Side-chain changes in a nanobody modelled against a LytTR family transcriptional regulator

The target was a LytTR family transcriptional regulator from Azospirillum doebereinerae, possibly a single domain of it.

Target sequence: MKLPLLRGKATVLIDIADVVCLTAQGHYSQATTSSATSLCPLTLAELERRIGLRLFMRVHRKHLVNLRHVDRVDGRWGLHLSGEQKLRIPIGREKVKIVRRLRAV

Starting nanobody, numbered sequentially like the target: QVQLQESGGGLVQAGGSLRLSCVASGRIDSITLMVWFRQAPGKERKFVAAIRGSATYYAESVKGRFTISRDNAKNTVHLQMNSLKPEDTAVYYCHSLNIDTLEEYWGKGTQVTVSS

Folding the sequences together gives this model.
Amino acid sequence: MKLPLLRGKATVLIDIADVVCLTAQGHYSQATTSSATSLCPLTLAELERRIGLRLFMRVHRKHLVNLRHVDRVDGRWGLHLSGEQKLRIPIGREKVKIVRRLRAV
Amino acid sequence: QVQLQESGGGLVQAGGSLRLSCVASGRIDSITLMVWFRQAPGKERKFVAAIRGSATYYAESVKGRFTISRDNAKNTVHLQMNSLKPEDTAVYYCHSLNIDTLEEYWGKGTQVTVSS
């Protein structure tokens, strides 16, 4: 599956597997890859419906995280993601349930 | 299949305004992303502004000066360009992308020249 991203010089189509994290931004989303952050012209709700739950998990009301890019969970319920940006995403509600799902993967 | 035609370009003095239009031959609906890009001579094409439904985005260099809008009745997207600077001189391209099918189309461009 490809996502359209606005990357300054073009609308580019990126394989969803290369997206590390999607974060709510106004009416649309911010997509983070290993090396860059770009605007994605879809909402998190639209993205959840299109991507499905096998690859991405909604860990926070504002964050949809790629399970292949979770390096570890810290002691303060933060997800440390892979890539150059070294993102830390806080887990929202249902922390124990979400950590169990991450570890079952 | 969508055909896009830009209009409204021209020569204007710095500080002036222009309004670009992009008319689409096909329907512009909630799954159609409409984008303005611009390309100055010898430079890479750059994003300017985008609209899908009522949501808008702007490049930082144009925020506050340019406004993107759509006219649903006419299948038209506009770019209102105020407080123009010589750095805004470029060919402006209209671009459409269907977010479901990923089909994309480009207009032929319209020249905007801002003189000092």

All structures, and all judgements of whether a change strengthened, weakened or preserved binding, were computed rather than measured.

1. S54G/T56Y/L102F was a probable improvement on the starting design. In CDR2, Thr56 had made no lasting contact, whereas Tyr56 lay against target His27, plausibly because a large ring could reach a surface that threonine could not. Position 54 made no lasting contact as either serine or glycine. In CDR3, Phe102 took over the contacts of Leu102 with target Lys2 and Leu13, keeping a nonpolar group against these strand residues. The gain could not be assigned to any one change, and all three were carried forward as the reference, the best design so far.

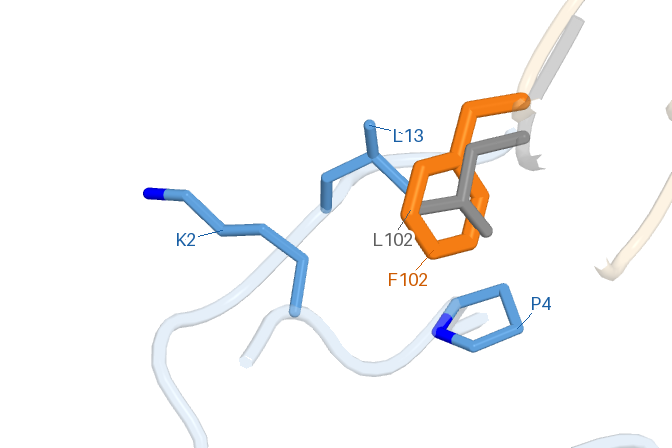
L102F is shown with target Lys2, Pro4 and Leu13, with the old side chain gray, the new one orange and target residues blue. In every panel, a dashed line is a polar contact in that particular model; the text goes by what most predictions agree on, which may be fewer bonds.

2. Bearing A55G/Y57K in CDR2, the binder was predicted to bind more strongly than the reference. Gly55 gave up the packing of Ala55 against target His27 and Tyr28 but kept its backbone hydrogen bond to Tyr28. Lys57 rested against target Tyr28 and Leu39 as Tyr57 had, presumably through the hydrocarbon part of its side chain. No contact was added, so the contacts did not explain the gain, although glycine may have eased the local backbone geometry. This variant became the reference.

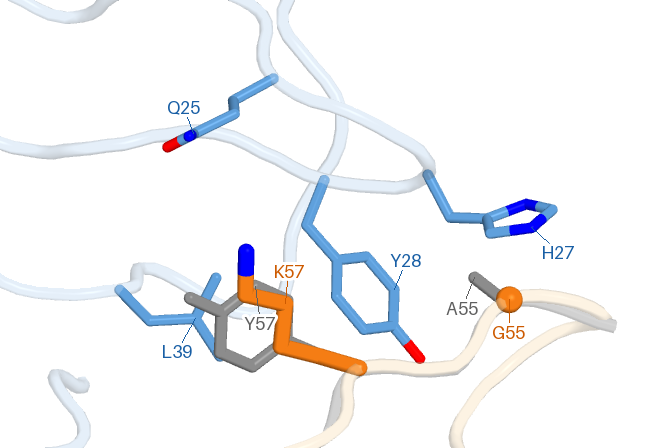
Y57K and A55G are shown with target Gln25, His27, Tyr28 and Leu39.

3. With G55S/Y56N/I99L in place, the binder fell far below the reference in predicted binding. Ser55 touched target His27 and Tyr28 but lacked the backbone hydrogen bond to Tyr28, and binder Arg52 lost its own backbone bond to that residue. Asn56 did not maintain the His27 contact. In CDR3, Leu99 kept the contact of Ile99 with target Leu42, added Pro4 and Pro41, and hydrogen-bonded through its backbone to Arg50, while binder Phe102 also reached Pro4. The losses in CDR2 may have outweighed these additions, and the changes were discarded.

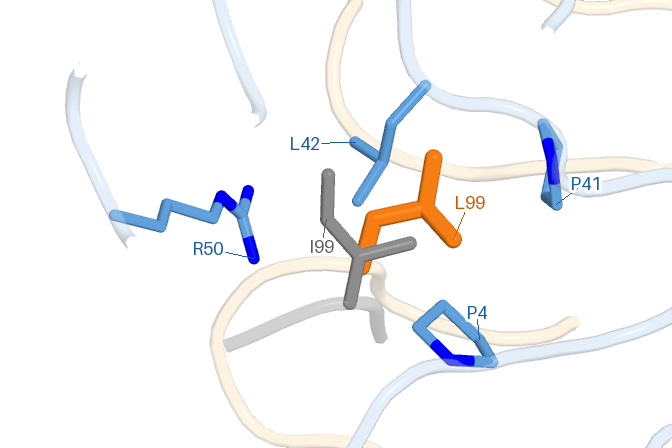
I99L is shown with target Pro4, Pro41, Leu42 and Arg50.

4. According to the prediction, A50Y/I51V/Y56L made the binder much worse at holding the target. Within CDR2, Ala50 had only grazed target Leu6, whereas Tyr50 pressed against Leu6, Tyr28, Leu39 and Pro41, and binder Val35 lost its contact with Leu6. Val51 lost the marginal contact of Ile51 with target Tyr28, and Leu56 left His27 and merely brushed Tyr28. A tyrosine may have crowded a space suited to alanine, but its effect could not be separated from the other changes. The reference was retained.

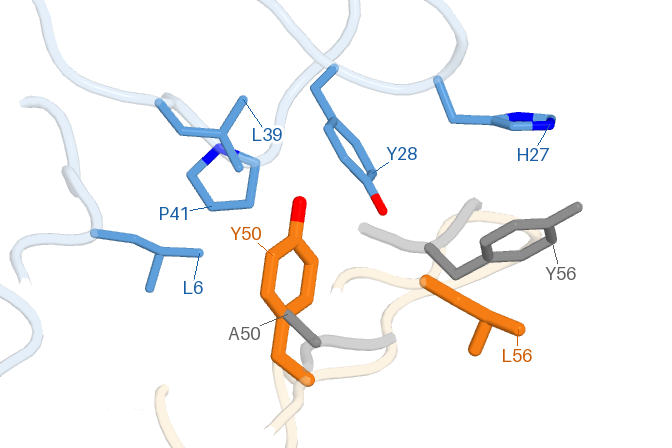
A50Y and Y56L are shown with target Leu6, His27, Tyr28, Leu39 and Pro41.

5. For R52Y, predicted binding moved sharply downward. Arg52 in CDR2 had formed a salt bridge with target Glu46, a hydrogen bond to the backbone of Pro41, and a bond from its own backbone to Tyr28. With tyrosine, the binder could not be placed reliably on the target. Tyrosine lacks the positive charge and the multiple hydrogen-bond donors of arginine, so it probably could not link the Glu46 helix to the Pro41 loop. Arg52 was kept.

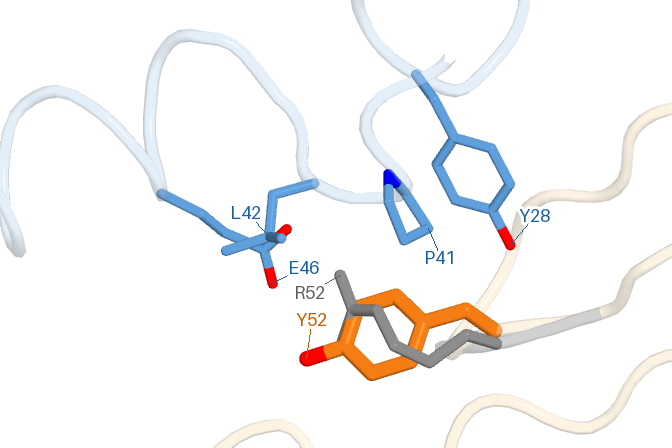
R52Y is shown with target Tyr28, Pro41, Leu42 and Glu46, with the variant superimposed on the earlier design's pose.

6. I99L/D100E/F102P, all in CDR3, was a probable and large impairment. Leu99 added target Pro4 to the existing Leu42 contact. Glu100 kept the negative charge of Asp100 but lost the salt bridge with target Arg50, which suggested that side-chain length or loop position mattered as well as charge. Pro102 retained target Leu13 but not Lys2, and its ring may have constrained the loop. Contact with target Leu6 passed from binder Val35 to Phe37. None of the changes was carried forward.

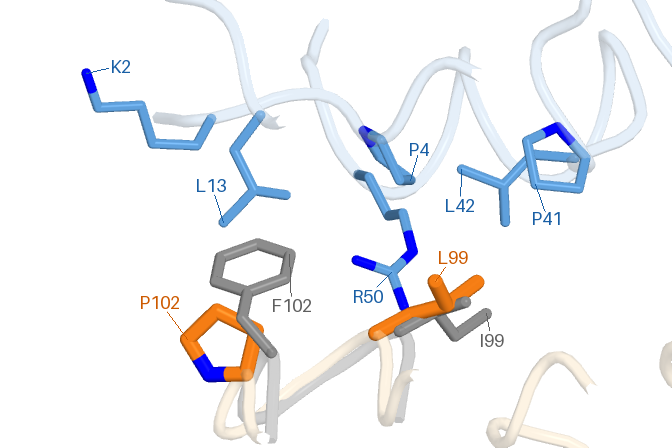
I99L and F102P are shown with target Lys2, Pro4, Leu13, Pro41, Leu42 and Arg50.

7. Bearing G55M/F102Y, the binder was expected to bind far less strongly. In the reference, Gly55 hydrogen-bonded to target Tyr28 and Phe102 lay against target Lys2 and Leu13. The variant gave no dependable binding geometry, so its contacts could not be read. A side chain as large as methionine may have been hard to fit at position 55, but the added hydroxyl at position 102 could also have contributed. The reference was unchanged.

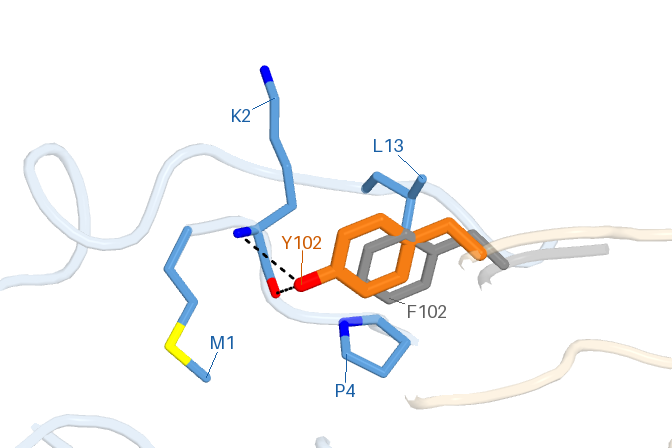
F102Y is shown with target Met1, Lys2, Pro4 and Leu13.

8. With I99F in place, the modelled binder underperformed the reference by a wide margin. Ile99 had rested on target Leu42 alone. Phe99 contacted Pro4, Pro41, Leu42 and Arg50 and formed a backbone hydrogen bond to Arg50, while binder Phe102 gained Pro4. This single change therefore added contacts yet lowered predicted binding, a result the contacts did not explain. One possibility was that the branched shape of isoleucine fitted the site with less strain. Ile99 was kept.

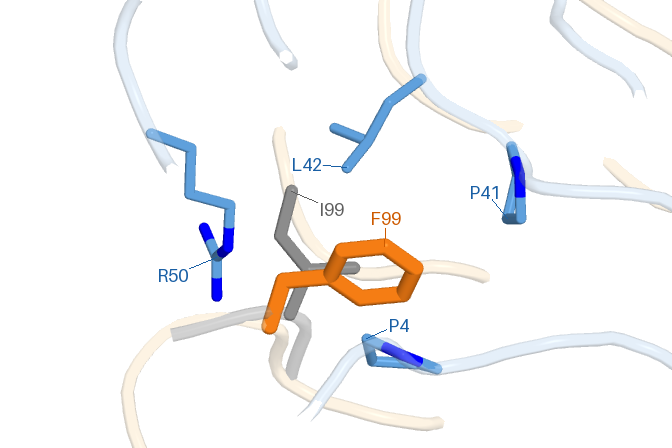
I99F is shown with target Pro4, Pro41, Leu42 and Arg50.

9. According to the prediction, Y56T made the binder worse at holding the target. The change restored the starting residue, which lost the contact with target His27 and only skimmed Tyr28. Because it was made alone, it showed that Tyr56 contributed to the reference, probably through its ring, and suggested that T56Y had supplied at least part of the gain in variant 1. Tyr56 was kept.

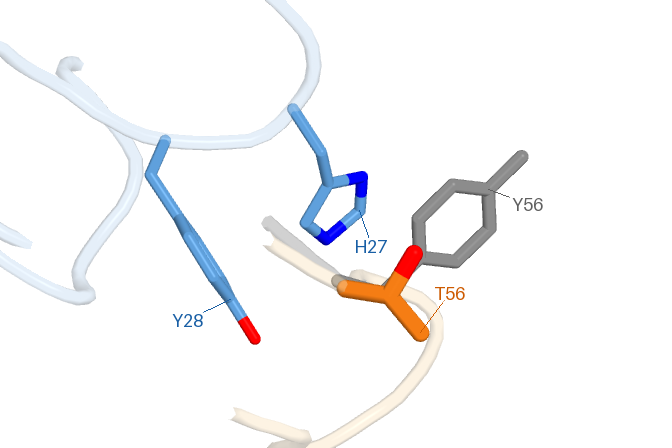
Y56T is shown with target His27 and Tyr28.

10. For Y56L/I99L, the direction of predicted binding was downward. Leu56 again failed to hold target His27 and made only a glancing contact with Tyr28. Leu99 contacted target Pro4, Pro41 and Leu42 and formed the backbone bond to Arg50. Elsewhere, binder Phe47, Arg52 and Phe102 gained packing with target Gly8, Tyr28 and Pro4, respectively. These additions did not offset the decline, which was consistent with loss of the ring at position 56, although Leu99 may have shared the cost. The reference was retained.

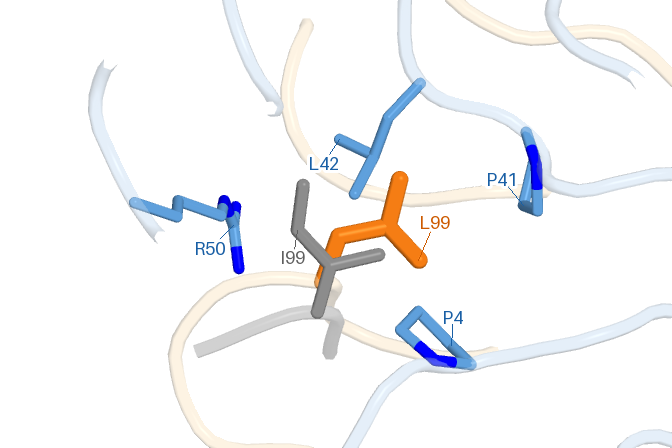
I99L is shown with target Pro4, Pro41, Leu42 and Arg50.

11. Y56F probably made little difference to binding. Phe56 lay against target His27 just as Tyr56 had, so the hydroxyl appeared dispensable. Together with the threonine and leucine variants, this pointed to the flat aromatic ring, rather than hydrophobicity alone, as the useful feature. With no predicted gain, Tyr56 stayed in the reference.

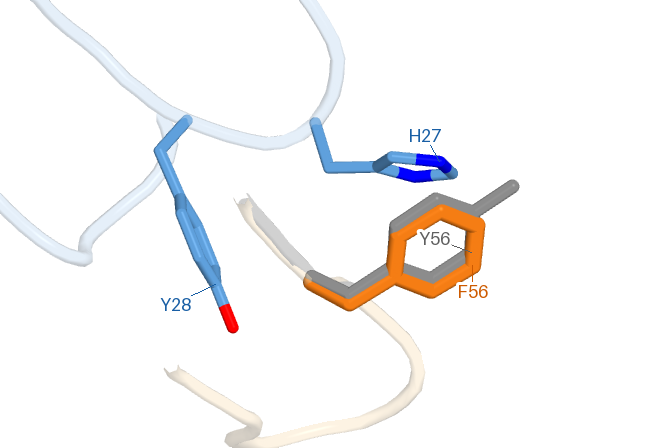
Y56F is shown with target His27 and Tyr28.

12. Bearing L33Y, the binder was predicted to bind much less strongly. Leu33 in CDR1 had made a nonpolar contact with target Pro41, and with tyrosine no trustworthy arrangement of the complex emerged. The longer, rigid side chain may not have fitted beside Pro41, whose backbone also accepted the hydrogen bond from binder Arg52. Leu33 was kept.

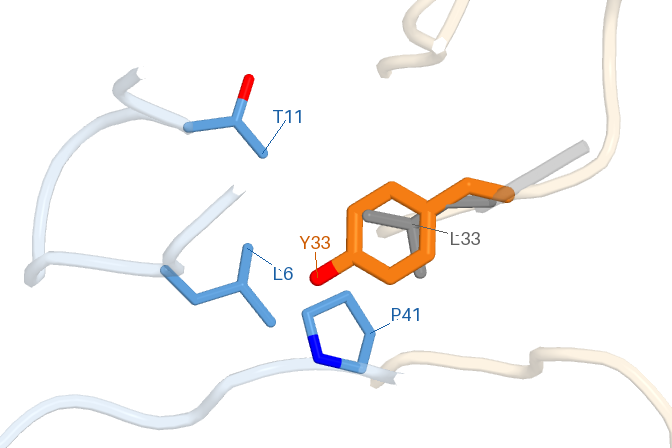
L33Y is shown with target Leu6, Thr11 and Pro41, with the variant superimposed on the earlier design's pose.

13. With I51L/L97I/F102Y in place, the binder trailed far behind the reference in the prediction. Leu51 remained at the fringe of target Tyr28, and Ile97 in CDR3 kept the contact of Leu97 with target Thr11. Tyr102 preserved the packing against target Lys2 and Leu13 and added a hydrogen bond to the Lys2 backbone. Nothing in these contacts accounted for the decline. Both variants containing Tyr102 had fared poorly, but neither isolated it. The changes were discarded.

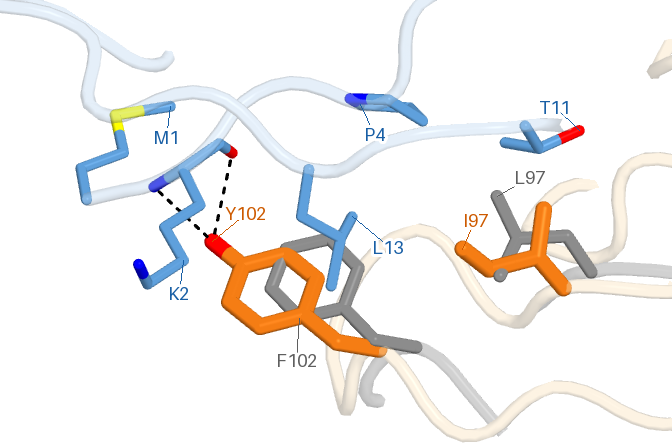
F102Y and L97I are shown with target Met1, Lys2, Pro4, Thr11 and Leu13.

14. According to the prediction, R52Q/Y56G left the binder far less able to hold the target, and its position on the target became uncertain. Glutamine can donate hydrogen bonds but is shorter than arginine and uncharged, so it could not replace the salt bridge with target Glu46. Glycine removed the ring that had met target His27. Both positions had already proved sensitive to single changes, and both losses probably contributed. The reference was retained.

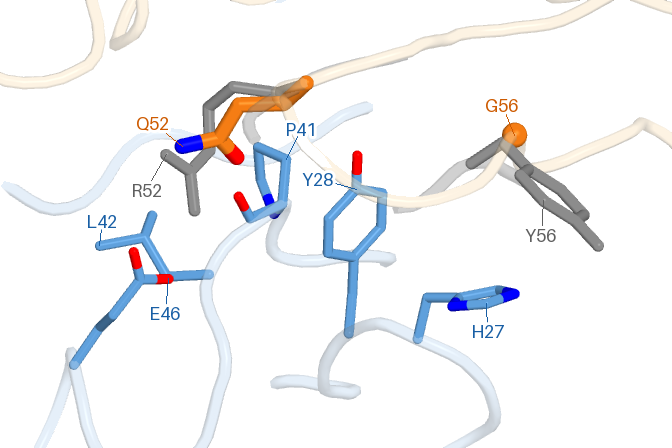
R52Q and Y56G are shown with target His27, Tyr28, Pro41, Leu42 and Glu46, with the variant superimposed on the earlier design's pose.

15. For F102K, predicted binding remained about level. Lys102 kept the contacts with target Lys2 and Leu13 and added a hydrogen bond to the Lys2 backbone, while binder Phe47 gained packing with target Gly8. An aromatic ring was thus not required here, presumably because the hydrocarbon stem of lysine could cover the same surface. The new hydrogen bond brought no evident net benefit, and Phe102 was kept.

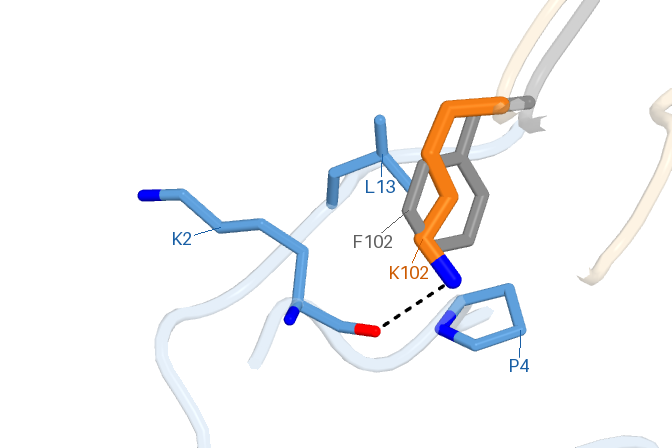
F102K is shown with target Lys2, Pro4 and Leu13.

16. F102W was a probable impairment. Trp102 retained target Lys2 and Leu13 and extended to Pro4, so no lost contact explained the result. The bulky double ring may have exceeded the room that accommodated phenylalanine or flexible lysine. As at position 99, a larger side chain touched more of the target without improving the prediction. The reference was unchanged.

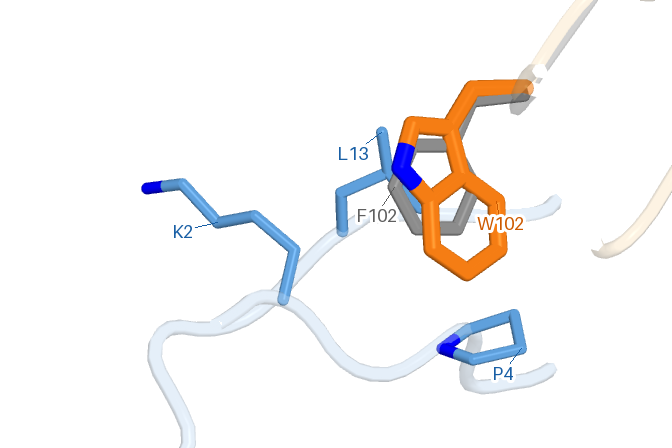
F102W is shown with target Lys2, Pro4 and Leu13.

17. Bearing R52V, the binder was computed to bind far less strongly, and no reliable placement was found. Short, nonpolar valine could supply neither the salt bridge with target Glu46 nor the hydrogen bond to the Pro41 backbone. The similar outcomes with a large and a small uncharged residue suggested that the charge and hydrogen bonding of arginine mattered, beyond its bulk. Arg52 was kept.

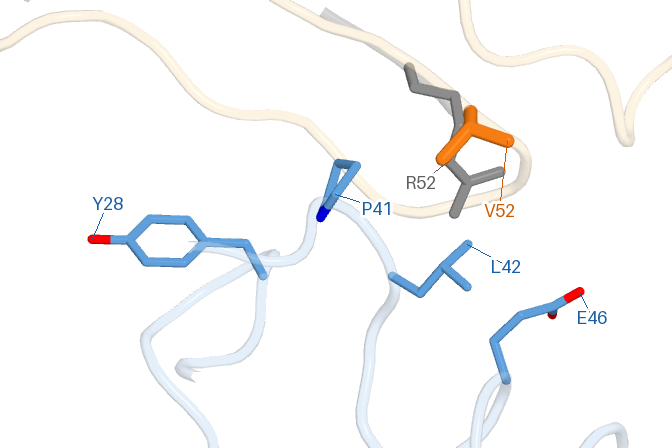
R52V is shown with target Tyr28, Pro41, Leu42 and Glu46, with the variant superimposed on the earlier design's pose.

18. With E104Q in place, the binder was predicted to outperform the reference. Glu104 in CDR3 had only grazed target Thr11, and Gln104 lightly touched both Thr11 and Leu13. Binder Ile99 also gained packing against target Arg50. Removing an unpaired negative charge near these uncharged residues may have lowered the cost of shedding water or let the loop settle, although the small contact changes did not establish a cause. This variant became the reference.

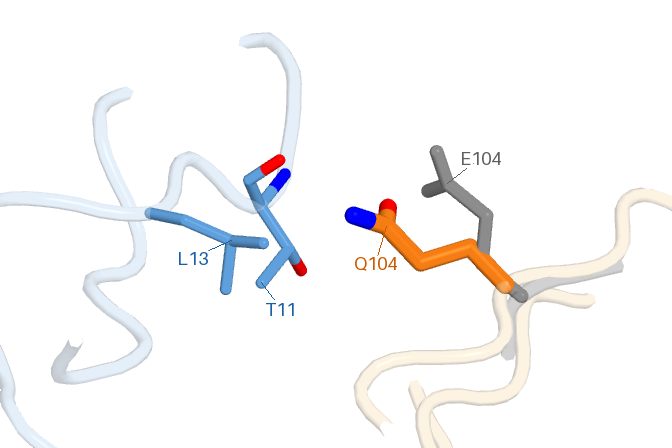
E104Q is shown with target Thr11 and Leu13.

The best design overall was variant 18, carrying S54G/A55G/T56Y/Y57K/L102F/E104Q. Its predicted binding was far better than that of the starting design, and its interface was modelled with moderate confidence.

Final nanobody: QVQLQESGGGLVQAGGSLRLSCVASGRIDSITLMVWFRQAPGKERKFVAAIRGGGYKYAESVKGRFTISRDNAKNTVHLQMNSLKPEDTAVYYCHSLNIDTFEQYWGKGTQVTVSS

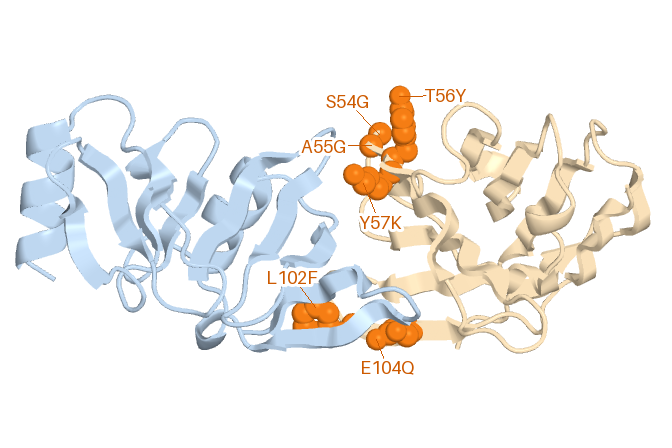
The whole final complex is shown with the target pale blue, the binder pale orange and the side chains that differ from the start as orange spheres.

In CDR2, the predictions favored arginine at binder position 52, linking target Glu46 and Pro41, and an aromatic ring at position 56 against target His27. Gly55 and Lys57, beside target Tyr28, were favored as a pair. In CDR1, leucine was preferred to tyrosine at position 33, against target Pro41. In CDR3, the predictions favored Ile99 against target Leu42, phenylalanine or lysine at position 102 against Lys2 and Leu13, and neutral glutamine over glutamate at position 104. Asp100, paired with target Arg50, also appeared worth keeping, although it was never changed alone. Binder Val35, Phe37, Arg45, Phe47, His95, Leu97 and Trp106 covered the target stretch from Pro4 to Thr11, but none was tested individually.

The predictions argued against replacing Arg52 with an uncharged residue, removing the ring at position 56, or adding bulk as Tyr33, Phe99 or Trp102. Tyr50, serine or methionine at position 55, Leu99, and proline or tyrosine at position 102 appeared only in unfavorable combinations and warranted caution. Overall, the models favored keeping the salt bridges and matching side-chain size to each site, since additional contacts often came with weaker predicted binding.